The target is an ArsR-type helix-turn-helix domain protein, from a family of DNA-binding transcriptional regulators. The site centres on one of its helices and takes in the loops and strands alongside. The binder is a helical miniprotein of 83 residues.

Target sequence: MPKQTLTVLEPEVCCAPLATAAVPAEAAADLAASFKALGDPVRLQLMSMIASADGGEACVCDLTPAFDLTGPTISHHLKVLREAGLVESDRRGTWVWYRANRPKLAALSALLAIGAPTA

Starting binder: SNPRISRRRALRILRWLLEYYENFPDDFPDTLEELYEFLLEMGVFEEEDIDLFMDAIAEFAEANPGLIEAKDVVKEMLRVYEQ

This is the structural model for those sequences.
């Protein structure tokens, strides 16, 4: 991994599966916000499109046409995902590009892992 | 003279903003400063067009001091520009 060999600024939030330990109150608030943001069919589809995009990122210009919804409506949904920390974005000229926050998604997946072989 | 946003480009931004407000009124910026940051964050307009639009809407707001919130400025500017 070409990433940093030392990471000291990340919170020590340990999100064990729900069945193994009580979730701390602060972590519960953050995790709940993420699930609330994903609790919409359009936002779940957007999340999936972004996470599965070739190269790991998607332009808002490519996301909007996939829906029978207006540009402002899609932009709102992307804002909700971004504010929940589920996607990151950067502007490149006219368009903003989105990428999945994979560590965040991995934490959500780990939280829900109950009896993984039969789930 | 200074660069100015075309009426056509200003109308495109105004219509986009009004549609956003009509669908998500509780998520719409309150002030012109917040409106600027909002447009940059949304990523659907060129930064140069956003800058020129903000010059135009600020000038419009100054000429219409009874318009308090960004939504009111957008609505009235759109009404005037569509004439």

The target's helix presents P72, T73, S75 and H76, then the positively charged K79 and R82. T70 lies in a loop just before it, and R91, T94, W95 and V96 belong to a neighbouring stretch of strand and loop.

All structures here are predicted, and every reported effect rests on a computed assessment of the interface, not on a measurement. Each mutant is made from the running best and compared with it.

## Mutant 1: N2H

N2H leaves the modelled interface about level. Binder position 2 lies in a loop at the start of the chain, and neither side chain makes steady contact with the target. Elsewhere, binder E41 stops resting against target R82 but keeps their salt bridge, at no apparent cost. We stay with the starting design.

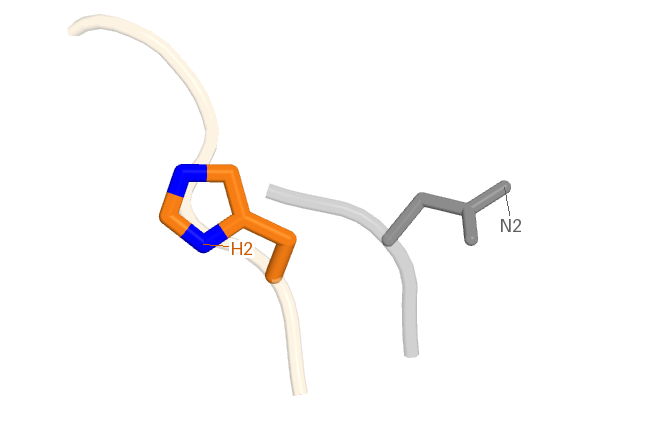
N2H, with no target residue near enough to draw; close-ups show the old side chain in gray, the new in orange and target residues in blue. Each close-up shows one of several predicted models, with close polar atoms joined by dashes; the text follows the consensus of the predictions, so the two can differ.

## Mutant 2: Y20H and E41L

Together, Y20H and E41L bring a large predicted loss. Y20, in the binder's first helix, lies against target P72 and H76 and hydrogen-bonds to H76. E41, in the second helix, forms the salt bridge with R82. Histidine has a shorter reach than tyrosine and leucine has no charge, so either could be responsible. The mutant cannot be placed reliably on the target, and we drop it.

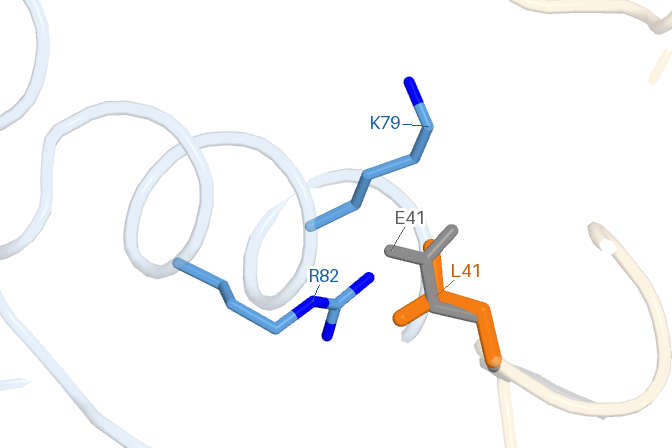
E41L beside target K79 and R82, with the mutant laid onto the earlier design's pose.

## Mutant 3: E41M and V44I

With E41M and V44I, the modelled interface deteriorates. Methionine lies along target K79 and R82 but gives up the salt bridge. In the binder loop after the second helix, isoleucine settles against target V60 and W95, which valine only grazes. The missing charge pair may outweigh the added packing, though the mutations are not tested separately. Neither is kept.

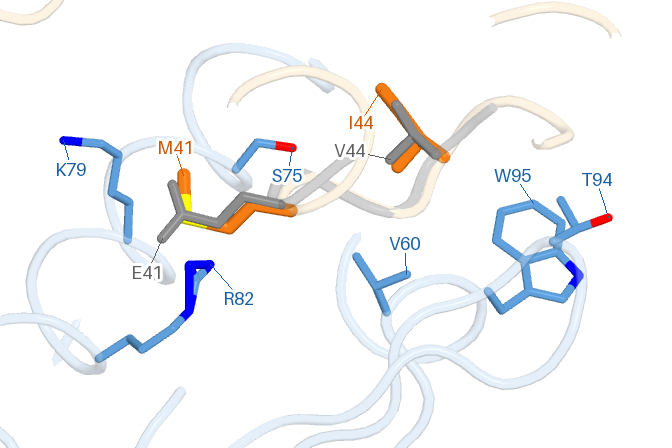
E41M and V44I among target V60, S75, K79, R82, T94 and W95.

## Mutant 4: F24N

F24N causes a large predicted loss. From the loop after the binder's first helix, the phenylalanine ring covers target T73 and H76. Asparagine is small and polar, and probably cannot replace that broad surface. The model finds no dependable binding arrangement, so F24 stays.

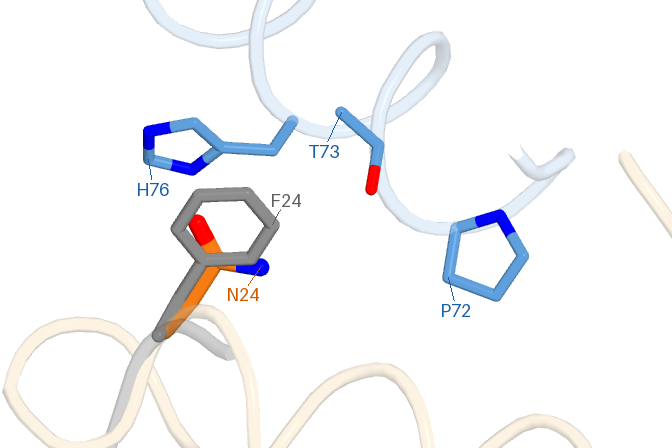
F24N near target P72, T73 and H76, with the mutant superimposed on the earlier design's pose.

## Mutant 5: E19L

The modelled interface deteriorates sharply with E19L. In the binder's first helix, E19 touches target T70 and P72 and hydrogen-bonds to T70. Leucine still touches both, but its side chain cannot form a hydrogen bond. That suggests the polar tip is what matters, and we keep the glutamate.

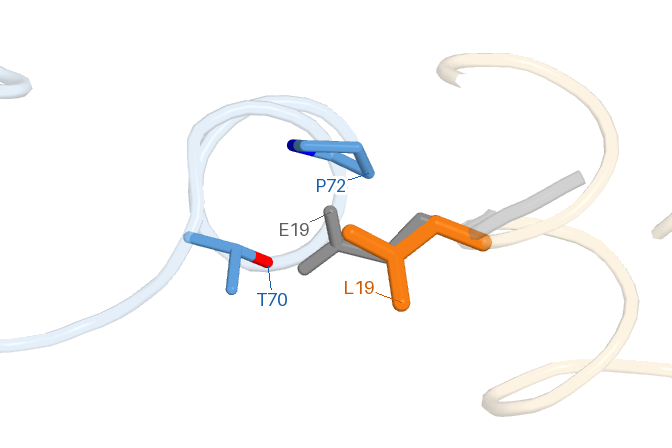
E19L next to target T70 and P72.

## Mutant 6: E46K

E46K makes no appreciable difference to the prediction. From a binder loop, E46 rests against target T94 and hydrogen-bonds to it. Lysine keeps the contact, loses the bond and reverses the charge, so this hydrogen bond seems to contribute little. The running best is unchanged.

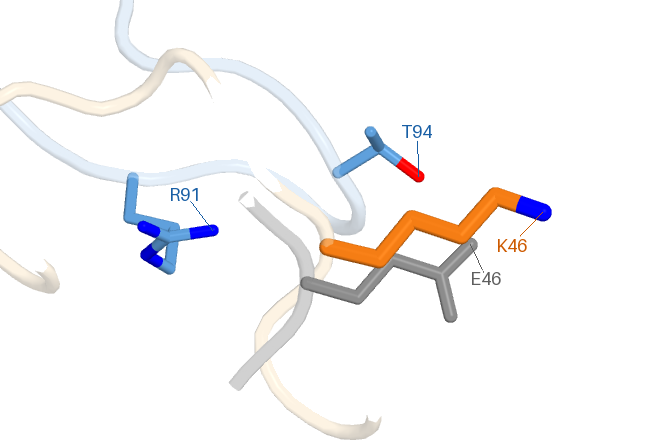
E46K with target R91 and T94.

## Mutant 7: E19H and G43A

Pairing E19H with G43A gives a large predicted loss. Histidine replaces the carboxylate that bonds to target T70. Alanine replaces a binder loop glycine whose backbone hydrogen-bonds to that of target V96, and its methyl group could restrict the loop. With no trustworthy pose for the mutant, we cannot divide the blame, and both are set aside.

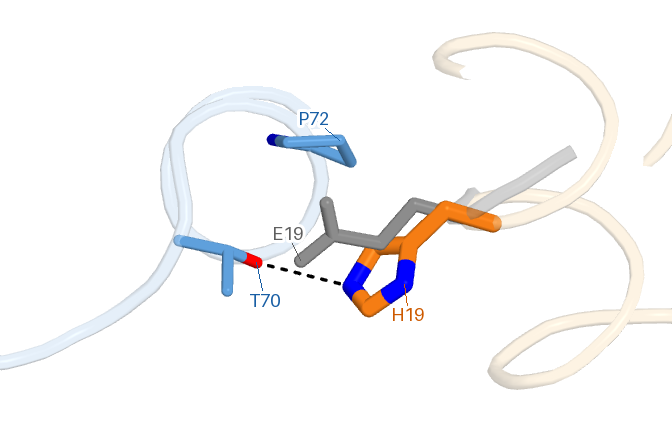
E19H at target T70 and P72.

## Mutant 8: E19Q

For E19Q, the outcome is a predicted loss, milder than with leucine. Glutamine has nearly the shape of glutamate and still meets target T70 and P72, yet the hydrogen bond to T70 disappears. Binder E41 also eases away from target R82. A neutral amide is generally a weaker acceptor than a carboxylate, which may explain why even this close substitute falls short. E19 remains.

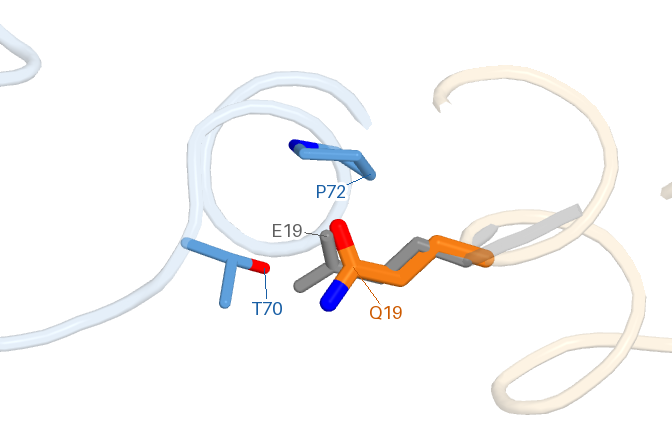
E19Q alongside target T70 and P72.

## Mutant 9: F38D

F38D makes the modelled interface deteriorate severely. F38, in the binder's second helix, leans on target K79, and aspartate turns this into a salt bridge. Binder D27 and E41 gain backbone hydrogen bonds with target K79 and Y98, and binder L40 comes against target R91.

However, binder W16 loses touch with target S75, Y20 loses its hydrogen bond to H76, and M42 leaves K79. Removing the ring appears to unsettle the fit along the target's helix by more than the new contacts repay. We discard the mutant.

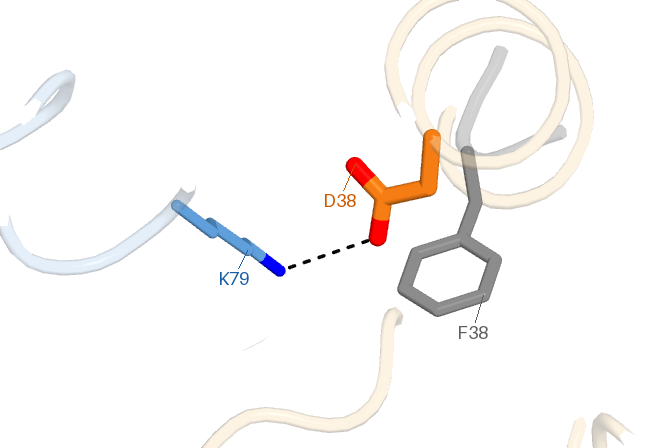
F38D facing target K79.

## Mutant 10: F38Y

F38Y yields a large predicted loss. Tyrosine lies against target K79 just as phenylalanine does, so the contacts do not explain the result. Perhaps this position tolerates polar groups poorly, which would fit the aspartate too. F38 is retained.

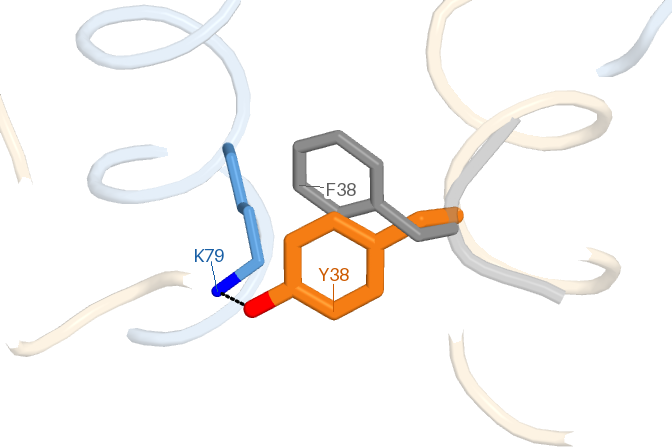
F38Y against target K79.

## Mutant 11: V73A

With V73A, the modelled interface improves. This position is in the binder's fourth helix, and neither valine nor alanine has a lasting contact with the target. Any benefit is presumably indirect, perhaps through the way the binder's helices fit together. This mutant becomes the running best.

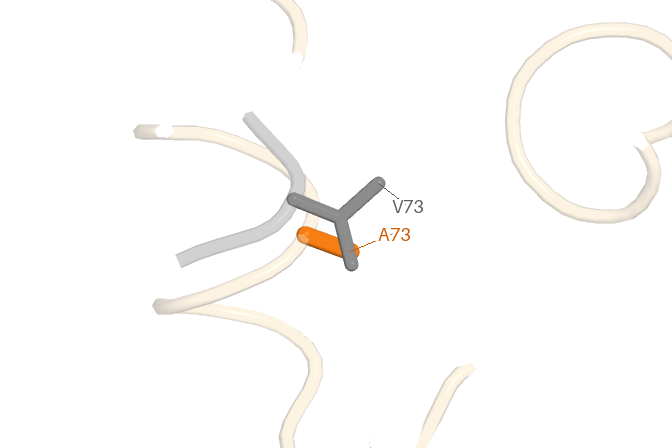
V73A, with no target residue close enough to be drawn.

## Mutant 12: E46S

E46S produces a predicted gain. In the running best, binder E46 touches target T94 but no longer hydrogen-bonds to it. Serine merely brushes R91 and T94, so no new contact accounts for the gain. Since lysine does about as well as glutamate, a short side chain may matter more to this loop than charge. We carry E46S forward with V73A.

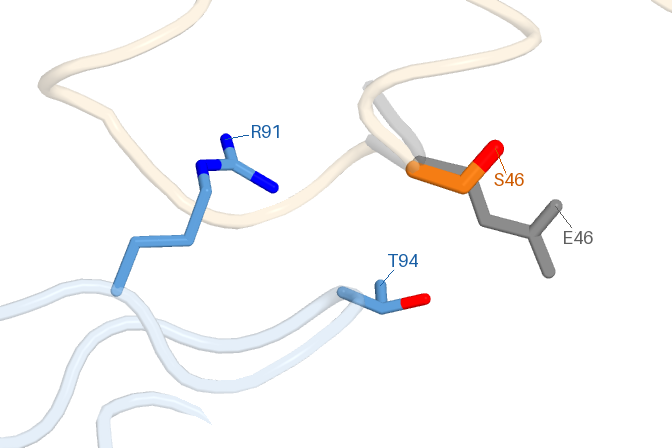
E46S near target R91 and T94.

## Mutant 13: F24V and F38D

Under F24V and F38D, the modelled interface deteriorates drastically. The binder gives up the ring over target T73 and H76 and the ring against K79, and its position on the target becomes uncertain. F38D alone already brings a large predicted loss in the starting design, so we learn little about the valine. The running best stands.

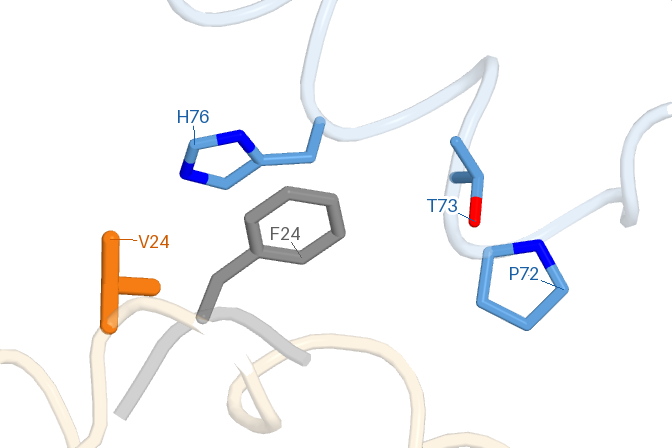
F24V with target P72, T73 and H76.

## Mutant 14: E19R

A large predicted loss follows from E19R. Arginine still reaches target T70 and P72, but its tip is a positively charged donor, and the hydrogen bond to T70 is absent. Leucine, glutamine and arginine all keep the packing and lose that bond, which points to the carboxylate as the useful feature. We leave E19 in place.

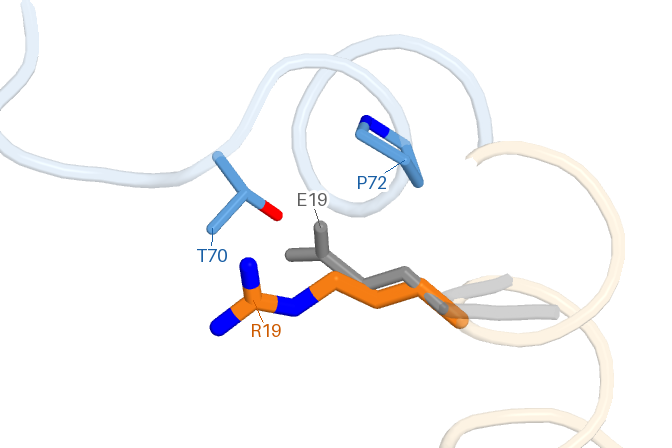
E19R beside target T70 and P72.

## Mutant 15: L18M

The prediction is essentially unchanged by L18M. Although it is next to E19 in the binder's first helix, position 18 has no regular contact with the target before or after. Exchanging similar hydrophobic side chains here seems harmless, but we do not adopt it.

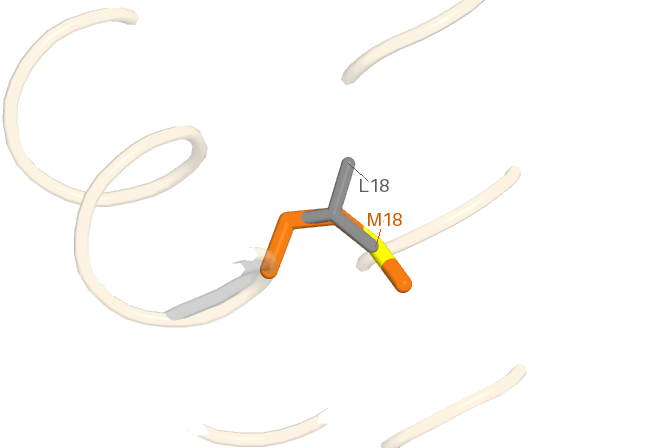
L18M, with no target residue within drawing range.

## Mutant 16: L39I and L40M

L39I and L40M together deliver a predicted gain. Both sit in the binder's second helix. Position 39 gives up a glancing contact with target R91, while position 40 keeps its backbone hydrogen bond to R91 and now also lies against that residue. Binder E41 loses its packing with target R82, though the salt bridge survives.

Flexible methionine plausibly suits the long hydrocarbon stem of arginine, but we cannot credit either mutation alone. Both join the running best.

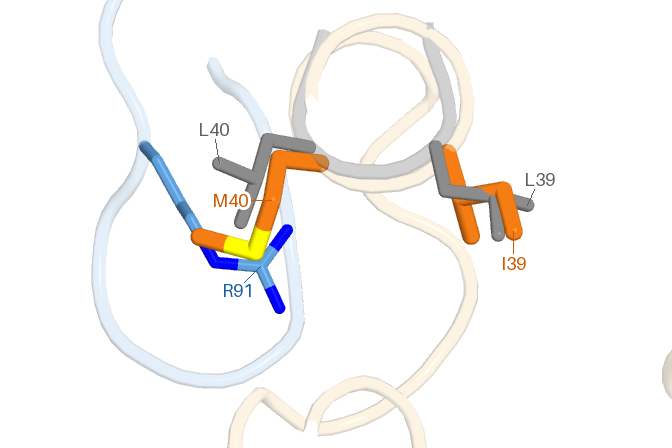
L39I and L40M at target R91.

## Mutant 17: F24I and M40I

Combining F24I and M40I results in a large predicted loss. Isoleucine at binder position 24 still meets target H76 but no longer T73. At position 40, it keeps the backbone bond to target R91 without the packing. Binder F38 and V44 also lose their contacts with target K79 and V60. The shorter, branched side chains seem to cover too little of the site, though their shares are unknown. Neither goes forward.

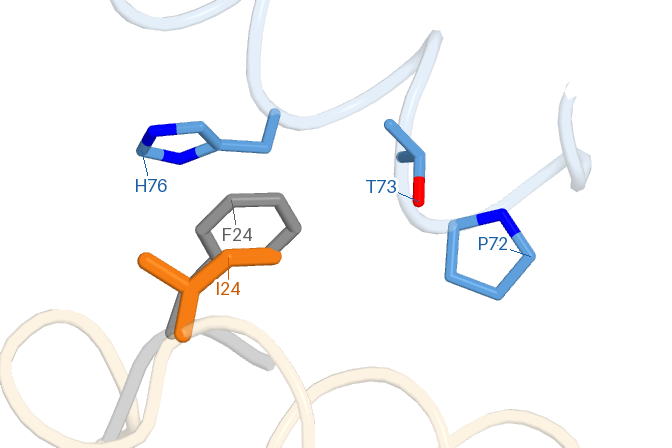
F24I near target P72, T73 and H76.

## The overall best design

The best design is mutant 16, carrying L39I, L40M, E46S and V73A. Its interface is modelled with confidence and shows a large predicted gain over the start.

Final binder: SNPRISRRRALRILRWLLEYYENFPDDFPDTLEELYEFIMEMGVFSEEDIDLFMDAIAEFAEANPGLIEAKDAVKEMLRVYEQ

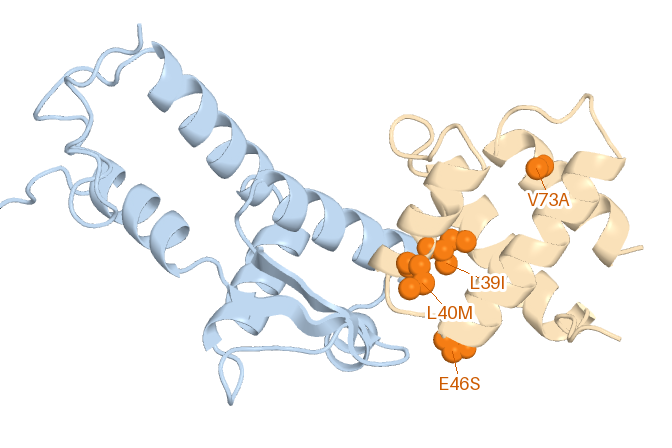
The whole final complex, with the target in pale blue, the binder in pale orange and the side chains that differ from the start as orange spheres.

## What this target wants

Along the target's helix, the predictions favor broad aromatic and hydrophobic cover: binder W16 and Y20 around P72, F24 over T73 and H76, and F38 and M42 against K79. They also favor well-placed carboxylates, most clearly binder E19 at target T70. The evidence for Y20 and for E41's salt bridge to R82 comes only from paired mutations. W16, M42 and D27, which meets target H76 and K79, are never varied.

On the strand side, the favored design uses backbone hydrogen bonds from binder M40 and F45 to target R91, with V44 against target V60 and W95. The predictions prefer methionine at binder position 40 together with isoleucine at 39, a small serine at 46 and, away from the interface, alanine at 73.

They argue against replacing the binder's E19 carboxylate, swapping its F24 ring for a smaller side chain, or making its F38 more polar, even when that creates a salt bridge.